# Side-chain substitutions in a minibinder against an FHA domain-containing protein

The target was an FHA domain-containing protein from the Chlorella clade.

Target sequence: MSQAEVPALLRLHMLEGPQTGKQLENRGASLRVGRTTKSALYIKDPTISEQHAEVVWQQGAWQLRDLGSTNGTVLNGKALAGEPLAFVALKDGDLIKFGTDTLARVEIVAVPSDSVIVEEFVLSGCAQLEQRLR

Starting binder sequence: SLERVLRVIDRQFNRLYDAVGPGISPEAVVQELRDMFAELIQILRRRFEEHGAGPSEFIDQLAERVDEMLDAFLERLQAKKAAQ

Structure prediction before any mutation:
Amino acid sequence: MSQAEVPALLRLHMLEGPQTGKQLENRGASLRVGRTTKSALYIKDPTISEQHAEVVWQQGAWQLRDLGSTNGTVLNGKALAGEPLAFVALKDGDLIKFGTDTLARVEIVAVPSDSVIVEEFVLSGCAQLEQRLR
Amino acid sequence: SLERVLRVIDRQFNRLYDAVGPGISPEAVVQELRDMFAELIQILRRRFEEHGAGPSEFIDQLAERVDEMLDAFLERLQAKKAAQ
């Protein structure tokens, strides 16, 4: 069973709000969203909580949850559930509203899994060696 | 997914086994394979360091299992040569 993955690339494109036009991304598999510089996905918007939301790479997808924010989080027009532990999977092209002013479009760029990298490398390398042994 | 990868590697070793003839050094073939897998492991570790976090159990297990498979493959090829 595969035990390790590199997360897909996650970018947030700010479509509305005080950060319009900016792109946010960061390293890691667990990214806090908030209005302070301690946040991995830092949004300068006073309607956003200091610890507003979290995106976590798990089960092969970026998963979003609201952390009990004051003004809420809306995914594709649907407010996230009131339970702070409920994760919702993100898809490329999703629209997230953080607070009352910030609207972001999700970009997710798939990367090959380690298993795919290994399989392609091994097949190519062994085929080249086999050819030379003839 | 580790086991799937190991099955792919095993199939390739079986193909190489059939291709190694009497004039080919088992040690040379296996050394080329060791170099190839060392490069692969370096590629995977760099990917993980750039985008992941902490030690990778998959990469560590892959490296260990491949070393074992290469040792066994060398023995298979040496036995083939000795039977010729």

All structures and binding outcomes described here were computed, and none was measured in an assay.

## Val8 to Ile, Leu16 to Phe

In the starting binder, the initial template, first-helix Val8 touched target Glu119 and Leu123, and Leu16 touched target Cys126, Leu129 and Glu130. The design was predicted to be affinity-lowering. Both replacements kept these contacts, but Phe16 also reached target Leu133, which binder Ala19 lost, suggesting crowding.

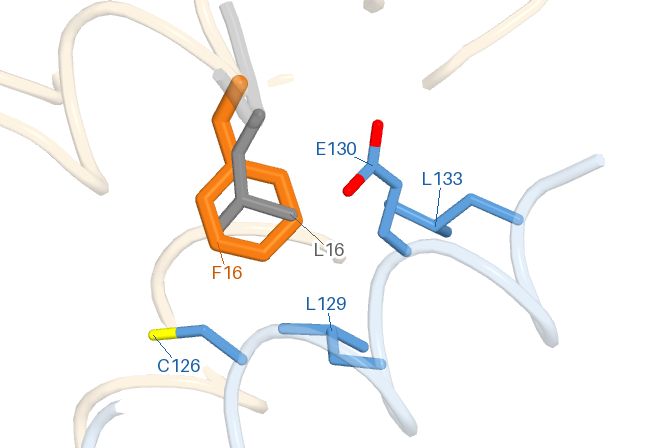
Leu16 to Phe (old side chain gray, new orange) beside target Cys126, Leu129, Glu130 and Leu133 (blue). Each close-up shows one of several predicted models, with close polar atoms joined by dashes; some don't hold up in repeat predictions, and the text doesn't count them.

## Ile24 to Val, Glu32 to Trp, Phe58 to Tyr

Loop residue Ile24 touched target Leu133, second-helix Glu32 formed a salt bridge with target Arg132, and third-helix Phe58 met target Asp114 and Val118. Under these substitutions, predicted affinity hardly moved. Val24 kept its contact, Trp32 met target Gly125 and Leu129, and Tyr58 traded Val118 for target Gln3. New packing may have offset the lost salt bridge.

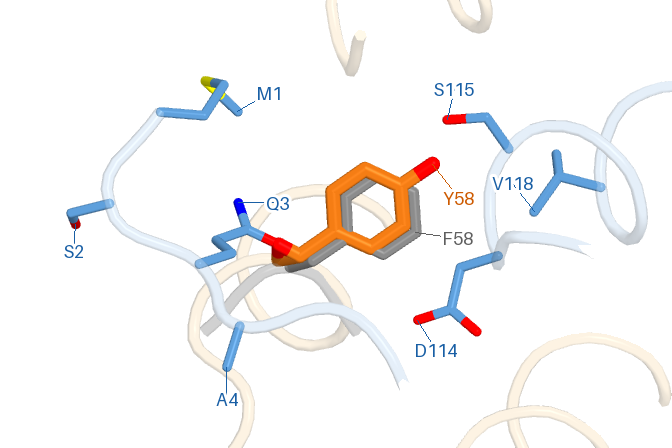
Phe58 to Tyr near target Gln3, Asp114 and Val118.

## Ile43 to Tyr, His51 to Trp

On the binder's second helix, Ile43 touched target Phe121 and His51 touched target Val6. The substitutions made modelled binding essentially no different. Tyr43 shifted to target Ile117, and Trp51 added target Pro7, Leu9, Arg27 and Gly28. Binder Leu44 lost target Asp114 and Val118, perhaps cancelling the gain.

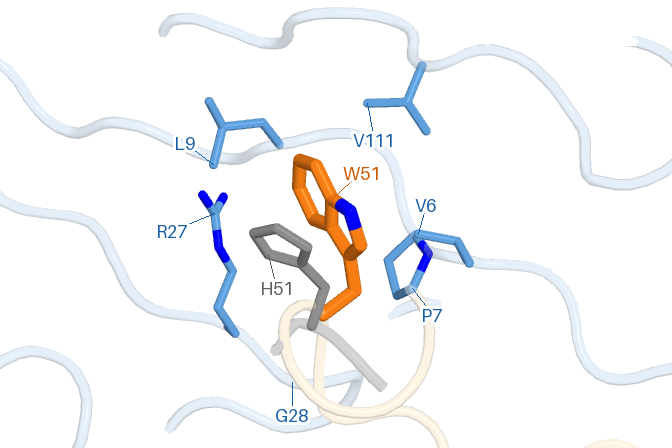
His51 to Trp among target Val6, Pro7, Leu9, Arg27 and Gly28.

## Gln12 to Ile, Arg47 to Asp

First-helix Gln12 touched target Leu123 and Cys126. Second-helix Arg47 touched target Val6, hydrogen-bonded to the Pro112 backbone and formed a salt bridge with Asp114. When the pair was tried, binding dropped sharply in the model. No reliable pose emerged, plausibly because Asp47 would repel target Asp114.

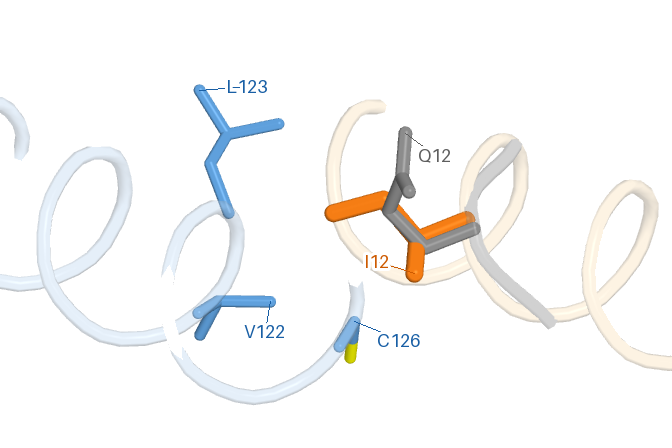
Gln12 to Ile beside target Val122, Leu123 and Cys126.

## Gln12 to Arg, Leu16 to Glu

Binder Gln12 and Leu16 lay along the target helix from Leu123 to Glu130. The binder bearing both charges was predicted to stick far worse than the template. Its placement was uncertain, and burying glutamate beside target Leu129 and Glu130 was probably costly.

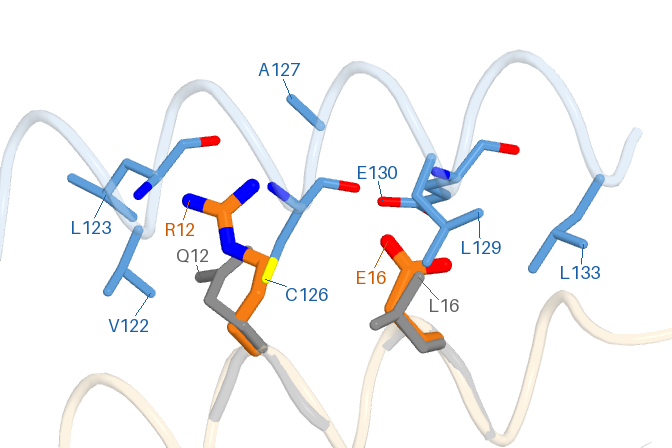
Leu16 to Glu and Gln12 to Arg, overlaid on the template's pose, near target Cys126, Leu129 and Glu130.

## Gln12 to Phe, Ile24 to His

Gln12 rested against target Leu123 and Cys126, and Ile24 against target Leu133. Computed affinity decreased relative to the template. Phe12 touched target Val122, Cys126 and Ala127, and His24 hydrogen-bonded to the Leu133 backbone. Binder Val8, Ile9 and Leu16 each lost a contact, suggesting that the first helix was displaced.

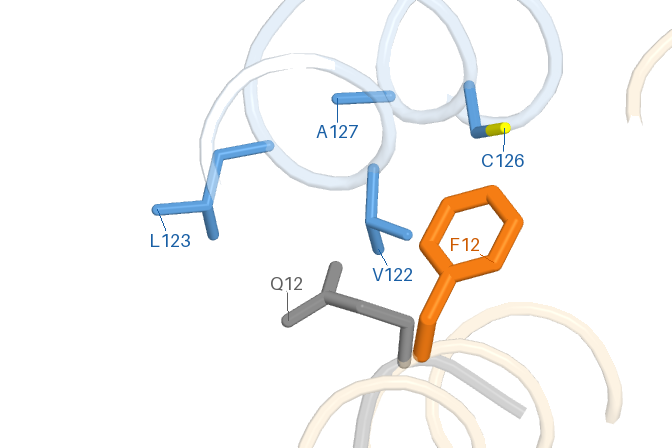
Gln12 to Phe beside target Val122, Cys126 and Ala127.

## Glu32 to Tyr, Leu44 to Ala

Glu32 paired with target Arg132, while second-helix Leu44 covered target Asp114, Ile117 and Val118. The prediction classed this design as affinity-lowering. Tyr32 met target Leu129, Ala44 held no lasting contact, and binder Ile43 lost target Phe121. Alanine probably left a hydrophobic gap.

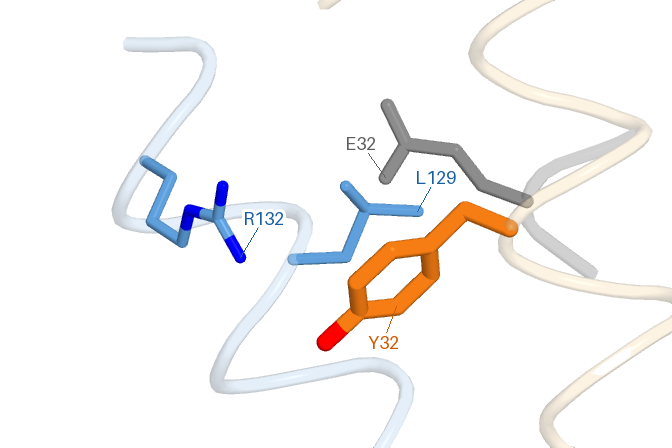
Glu32 to Tyr near target Leu129 and Arg132.

## Ile9 to Val, Arg15 to Asn

On the first helix, Ile9 touched target Val122 and Arg15 formed a salt bridge with target Glu130. Under these substitutions, expected affinity stayed about level. Val9 kept its contact, Asn15 only grazed target Glu130 and Arg134, and binder Val29 gained target Leu133. The salt bridge appeared dispensable.

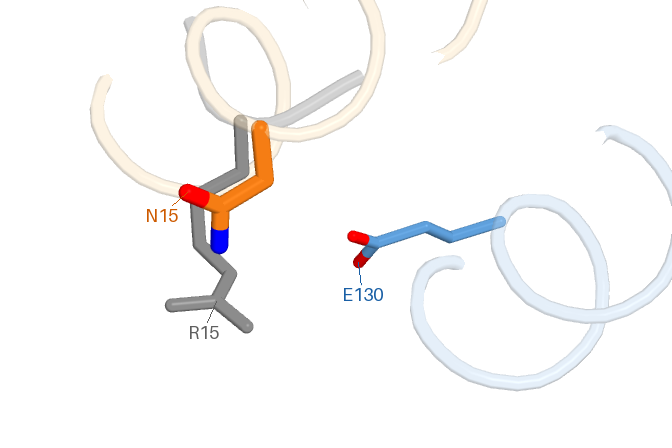
Arg15 to Asn opposite target Glu130.

## Glu39 to Pro, Leu40 to Tyr

Midway along the second helix, both binder residues touched target Phe121, and Leu40 also met target Val118. The substitutions made predicted binding far weaker. No dependable complex was obtained; proline may have distorted the helix, or tyrosine overfilled leucine's space.

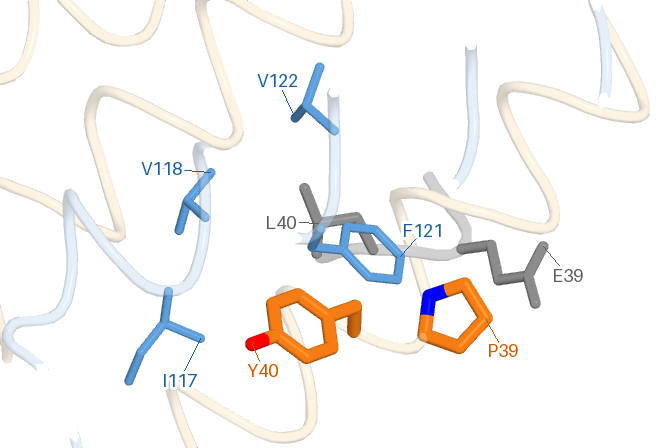
Leu40 to Tyr and Glu39 to Pro near target Val118 and Phe121.

## Val5 to Gln, Arg15 to Lys, Met36 to Trp

First-helix Val5 touched target Ser115 and Val118, Arg15 paired with target Glu130, and second-helix Met36 met target Phe121 and Gly125. When these were tried, modelled binding dropped. Gln5 kept its contacts, Lys15 lost the salt bridge and Trp36 lost Phe121. Added bulk or polarity may have disturbed the hydrophobic packing.

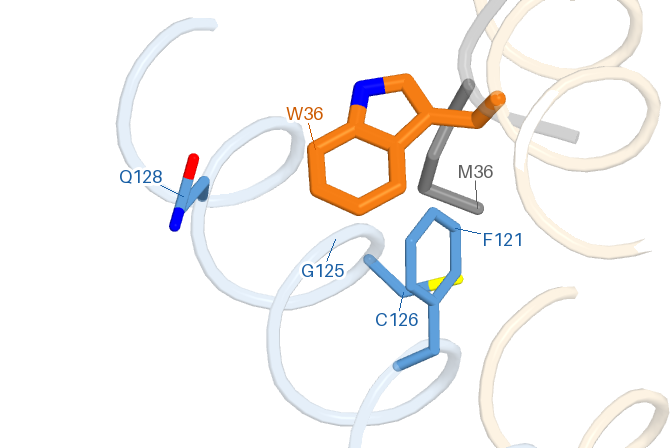
Met36 to Trp beside target Phe121 and Gly125.

## Arg4 to Glu, Arg47 to Trp

First-helix Arg4 formed a salt bridge with target Glu119, as Arg47 did with target Asp114. This binder was expected to stick far worse than the template. It could not be placed reliably, plausibly because both acidic target residues lost their positive partners.

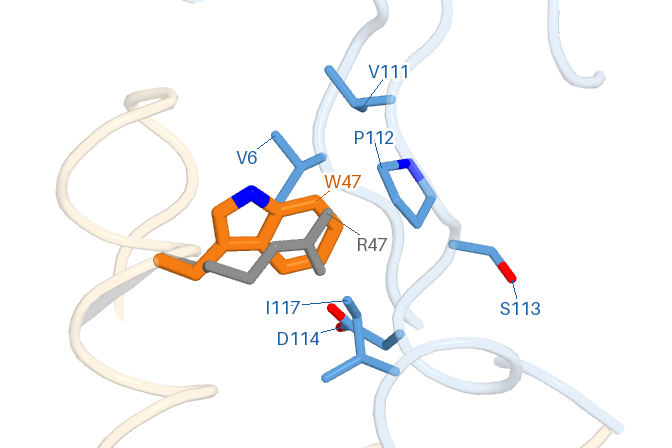
Arg47 to Trp, overlaid on the template's pose, near target Val6, Pro112 and Asp114.

## Phe48 to Trp, Glu50 to Ala, Ala53 to Leu

Near the second helix's end, Phe48 grazed target Ala4, Glu5 and Val6, and the Glu50 backbone hydrogen-bonded to target Arg27. Loop residue Ala53 had no stable partner. Predicted affinity increased, and this design became the template.

Trp48 packed against target Ala4, Glu5, Val6 and Asp114 and hydrogen-bonded to Asp114, which phenylalanine's ring cannot do. Leu53 reached target Val6, and Ala50 kept the backbone bond. Closer packing against the target's N-terminal loop probably helped, although no substitution was tested alone.

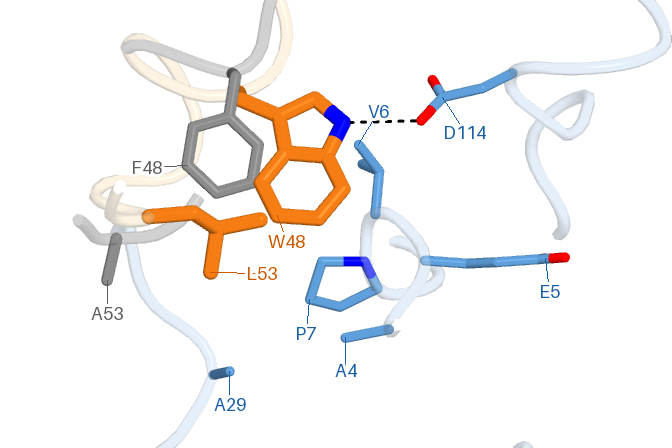
Phe48 to Trp and Ala53 to Leu near target Ala4, Glu5, Val6 and Asp114.

## Arg4 to Ile, Val8 to Ala, Glu32 to Asp

Arg4 paired with target Glu119, Val8 touched target Glu119 and Leu123, and Glu32 paired with target Arg132. The design was predicted to be affinity-preserving. Ile4 and Ala8 largely left the interface, while Asp32 kept its salt bridge and added target Leu129. The lost contacts apparently contributed little.

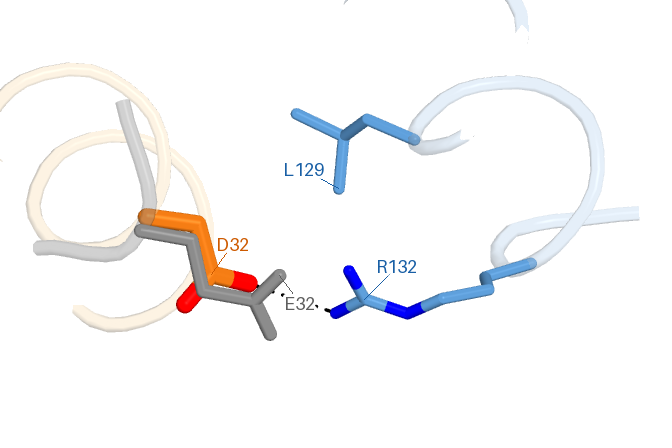
Glu32 to Asp near target Leu129 and Arg132.

## Leu2 to Arg, Leu44 to Asn, Trp48 to Leu

First-helix Leu2 had no persistent contact, Leu44 covered target Asp114, Ile117 and Val118, and Trp48 bridged the target's N-terminal loop and Asp114. Under these substitutions, computed affinity moved steeply downward. All three replacements merely brushed the target, so lost packing and the missing Trp48 hydrogen bond were likely causes.

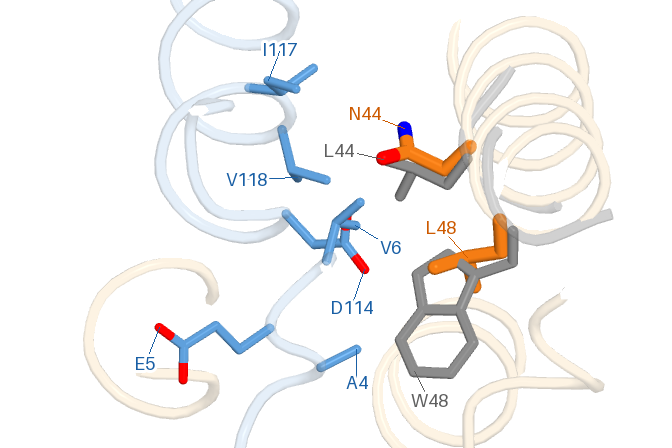
Trp48 to Leu and Leu44 to Asn near target Val6, Asp114, Ile117 and Val118.

## Arg4 to Lys, Trp48 to Arg, His51 to Ala

Arg4 paired with target Glu119, Trp48 spanned target Ala4 to Val6 and Asp114, and His51 touched target Val6, Pro7 and Gly28. The substitutions left predicted binding about the same. Lys4 kept the salt bridge and Ala51 a backbone hydrogen bond with Gly28. Arg48 bonded to the target's Ala4 backbone, but the contacts did not explain why losing so much packing was tolerated.

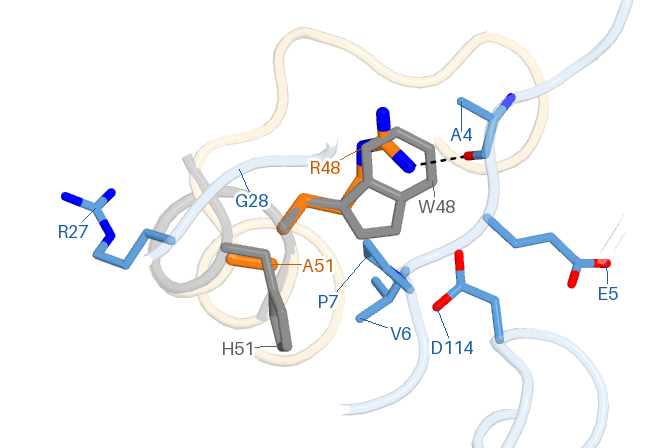
Trp48 to Arg and His51 to Ala near target Ala4, Val6, Gly28 and Asp114.

## Leu16 to Tyr, Arg47 to Tyr, Phe58 to Leu

Leu16 touched target Cys126, Leu129 and Glu130; Arg47 engaged target Val6, Pro112, Asp114 and Ile117; Phe58 met target Asp114 and Val118. When these were tried, modelled binding dropped greatly. No trustworthy pose remained, as with the other Arg47 replacements, which implicated that residue without isolating it.

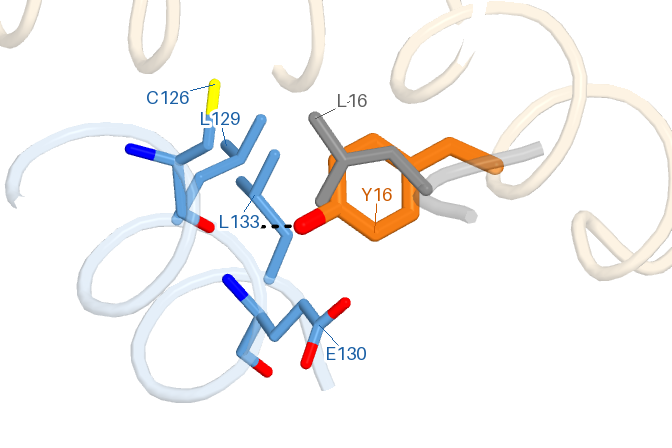
Leu16 to Tyr beside target Cys126, Leu129, Glu130 and Leu133.

## Val8 to Phe, His51 to Ala

Val8 touched target Glu119 and Leu123, while His51 touched target Val6 and Pro7 and shared a backbone hydrogen bond with Gly28. The binder bearing both substitutions was predicted to stick far better than the template, and replaced it.

Phe8 kept valine's contacts and added target Val122, as did binder Met36. Ala51 retained the backbone bond, and binder Leu53 gained target Gln3 and Gly28. The aromatic ring may have covered the hydrophobic helix more fully while alanine made room for Leu53, but their contributions were not separated.

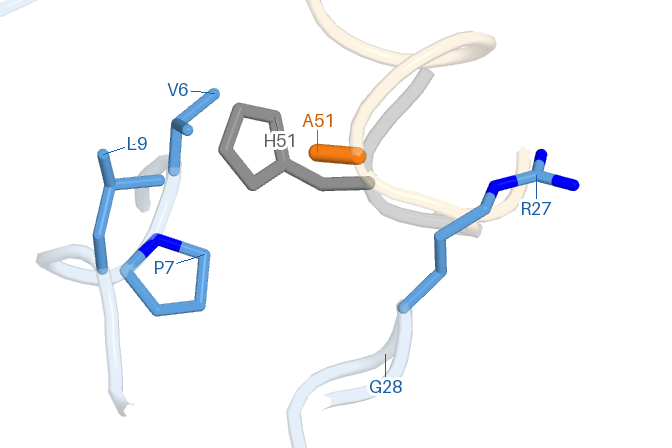
His51 to Ala near target Val6, Pro7, Arg27 and Gly28.

## Ala19 to Val, Trp48 to Arg, Leu53 to Ala

First-helix Ala19 touched target Leu133, Trp48 spanned target Gln3 to Val6 and Asp114, and Leu53 met target Gln3, Val6, Pro7 and Gly28. Predicted affinity decreased greatly relative to the template. Val19 added target Glu130 and Arg134, Arg48 held only target Ala4 and Val6, and Ala53 scarcely reached Pro7. Since Arg48 had been tolerated earlier, shortening Leu53 was a likely contributor.

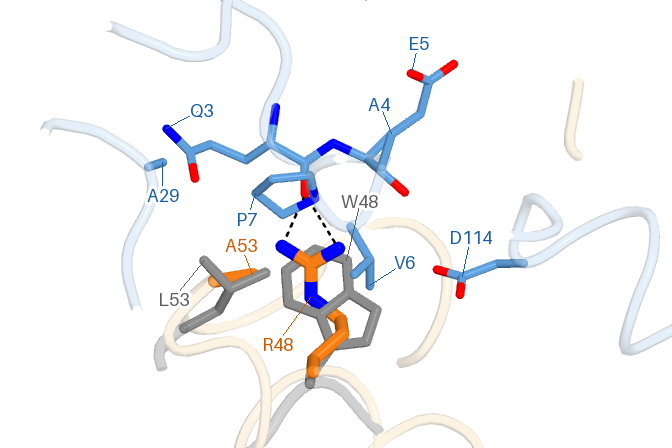
Trp48 to Arg and Leu53 to Ala near target Ala4, Val6, Pro7 and Asp114.

## Trp48 to His, Leu53 to Gly

Binder Trp48 and Leu53 both lay against the target's N-terminal loop, with Trp48 also bonded to target Asp114. The design was predicted to be strongly affinity-lowering. His48 retained that hydrogen bond and most contacts, whereas Gly53 held none, again suggesting that leucine's side chain mattered.

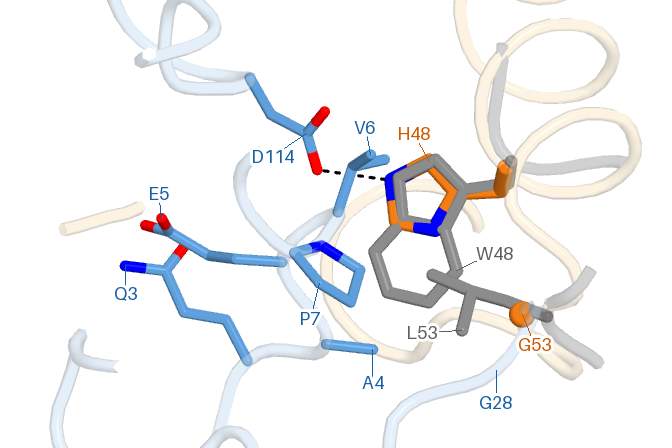
Trp48 to His and Leu53 to Gly near target Gln3, Val6, Gly28 and Asp114.

## The resulting design and the target's preferences

The best design carried Val8 to Phe, Phe48 to Trp, Glu50 to Ala, His51 to Ala and Ala53 to Leu. It was predicted to bind far better than the starting binder, with a confidently modelled interface.

Final binder sequence: SLERVLRFIDRQFNRLYDAVGPGISPEAVVQELRDMFAELIQILRRRWEAAGLGPSEFIDQLAERVDEMLDAFLERLQAKKAAQ

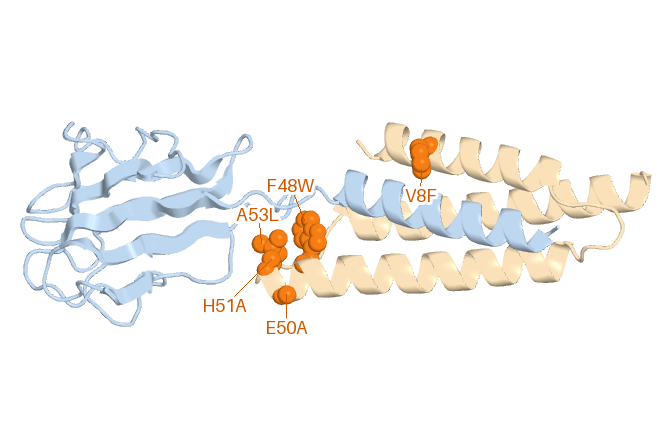
The final complex, with the target pale blue, the binder pale orange and substituted side chains as orange spheres.

Along the target helix from Val118 to Leu133, the predictions favored a well-fitted hydrophobic binder face, including aromatic Phe8 and aliphatic Leu16, Met36, Leu40 and Leu44. At target Asp114 and the neighboring loops, they favored the binder's positive Arg47, a hydrogen-bonding ring such as Trp48, and small Ala51 beside hydrophobic Leu53. Binder positions 4, 15 and 32 could lose their salt bridges in some combinations without predicted cost.

The predictions disfavored designs that replaced binder Arg47, shrank Leu44 or Leu53, put charge or an aromatic ring at position 16, enlarged positions 36 or 40, or placed proline in the second helix. Every design that replaced Gln12 also fared worse. Because substitutions always came in groups, these preferences for individual positions remained inferences.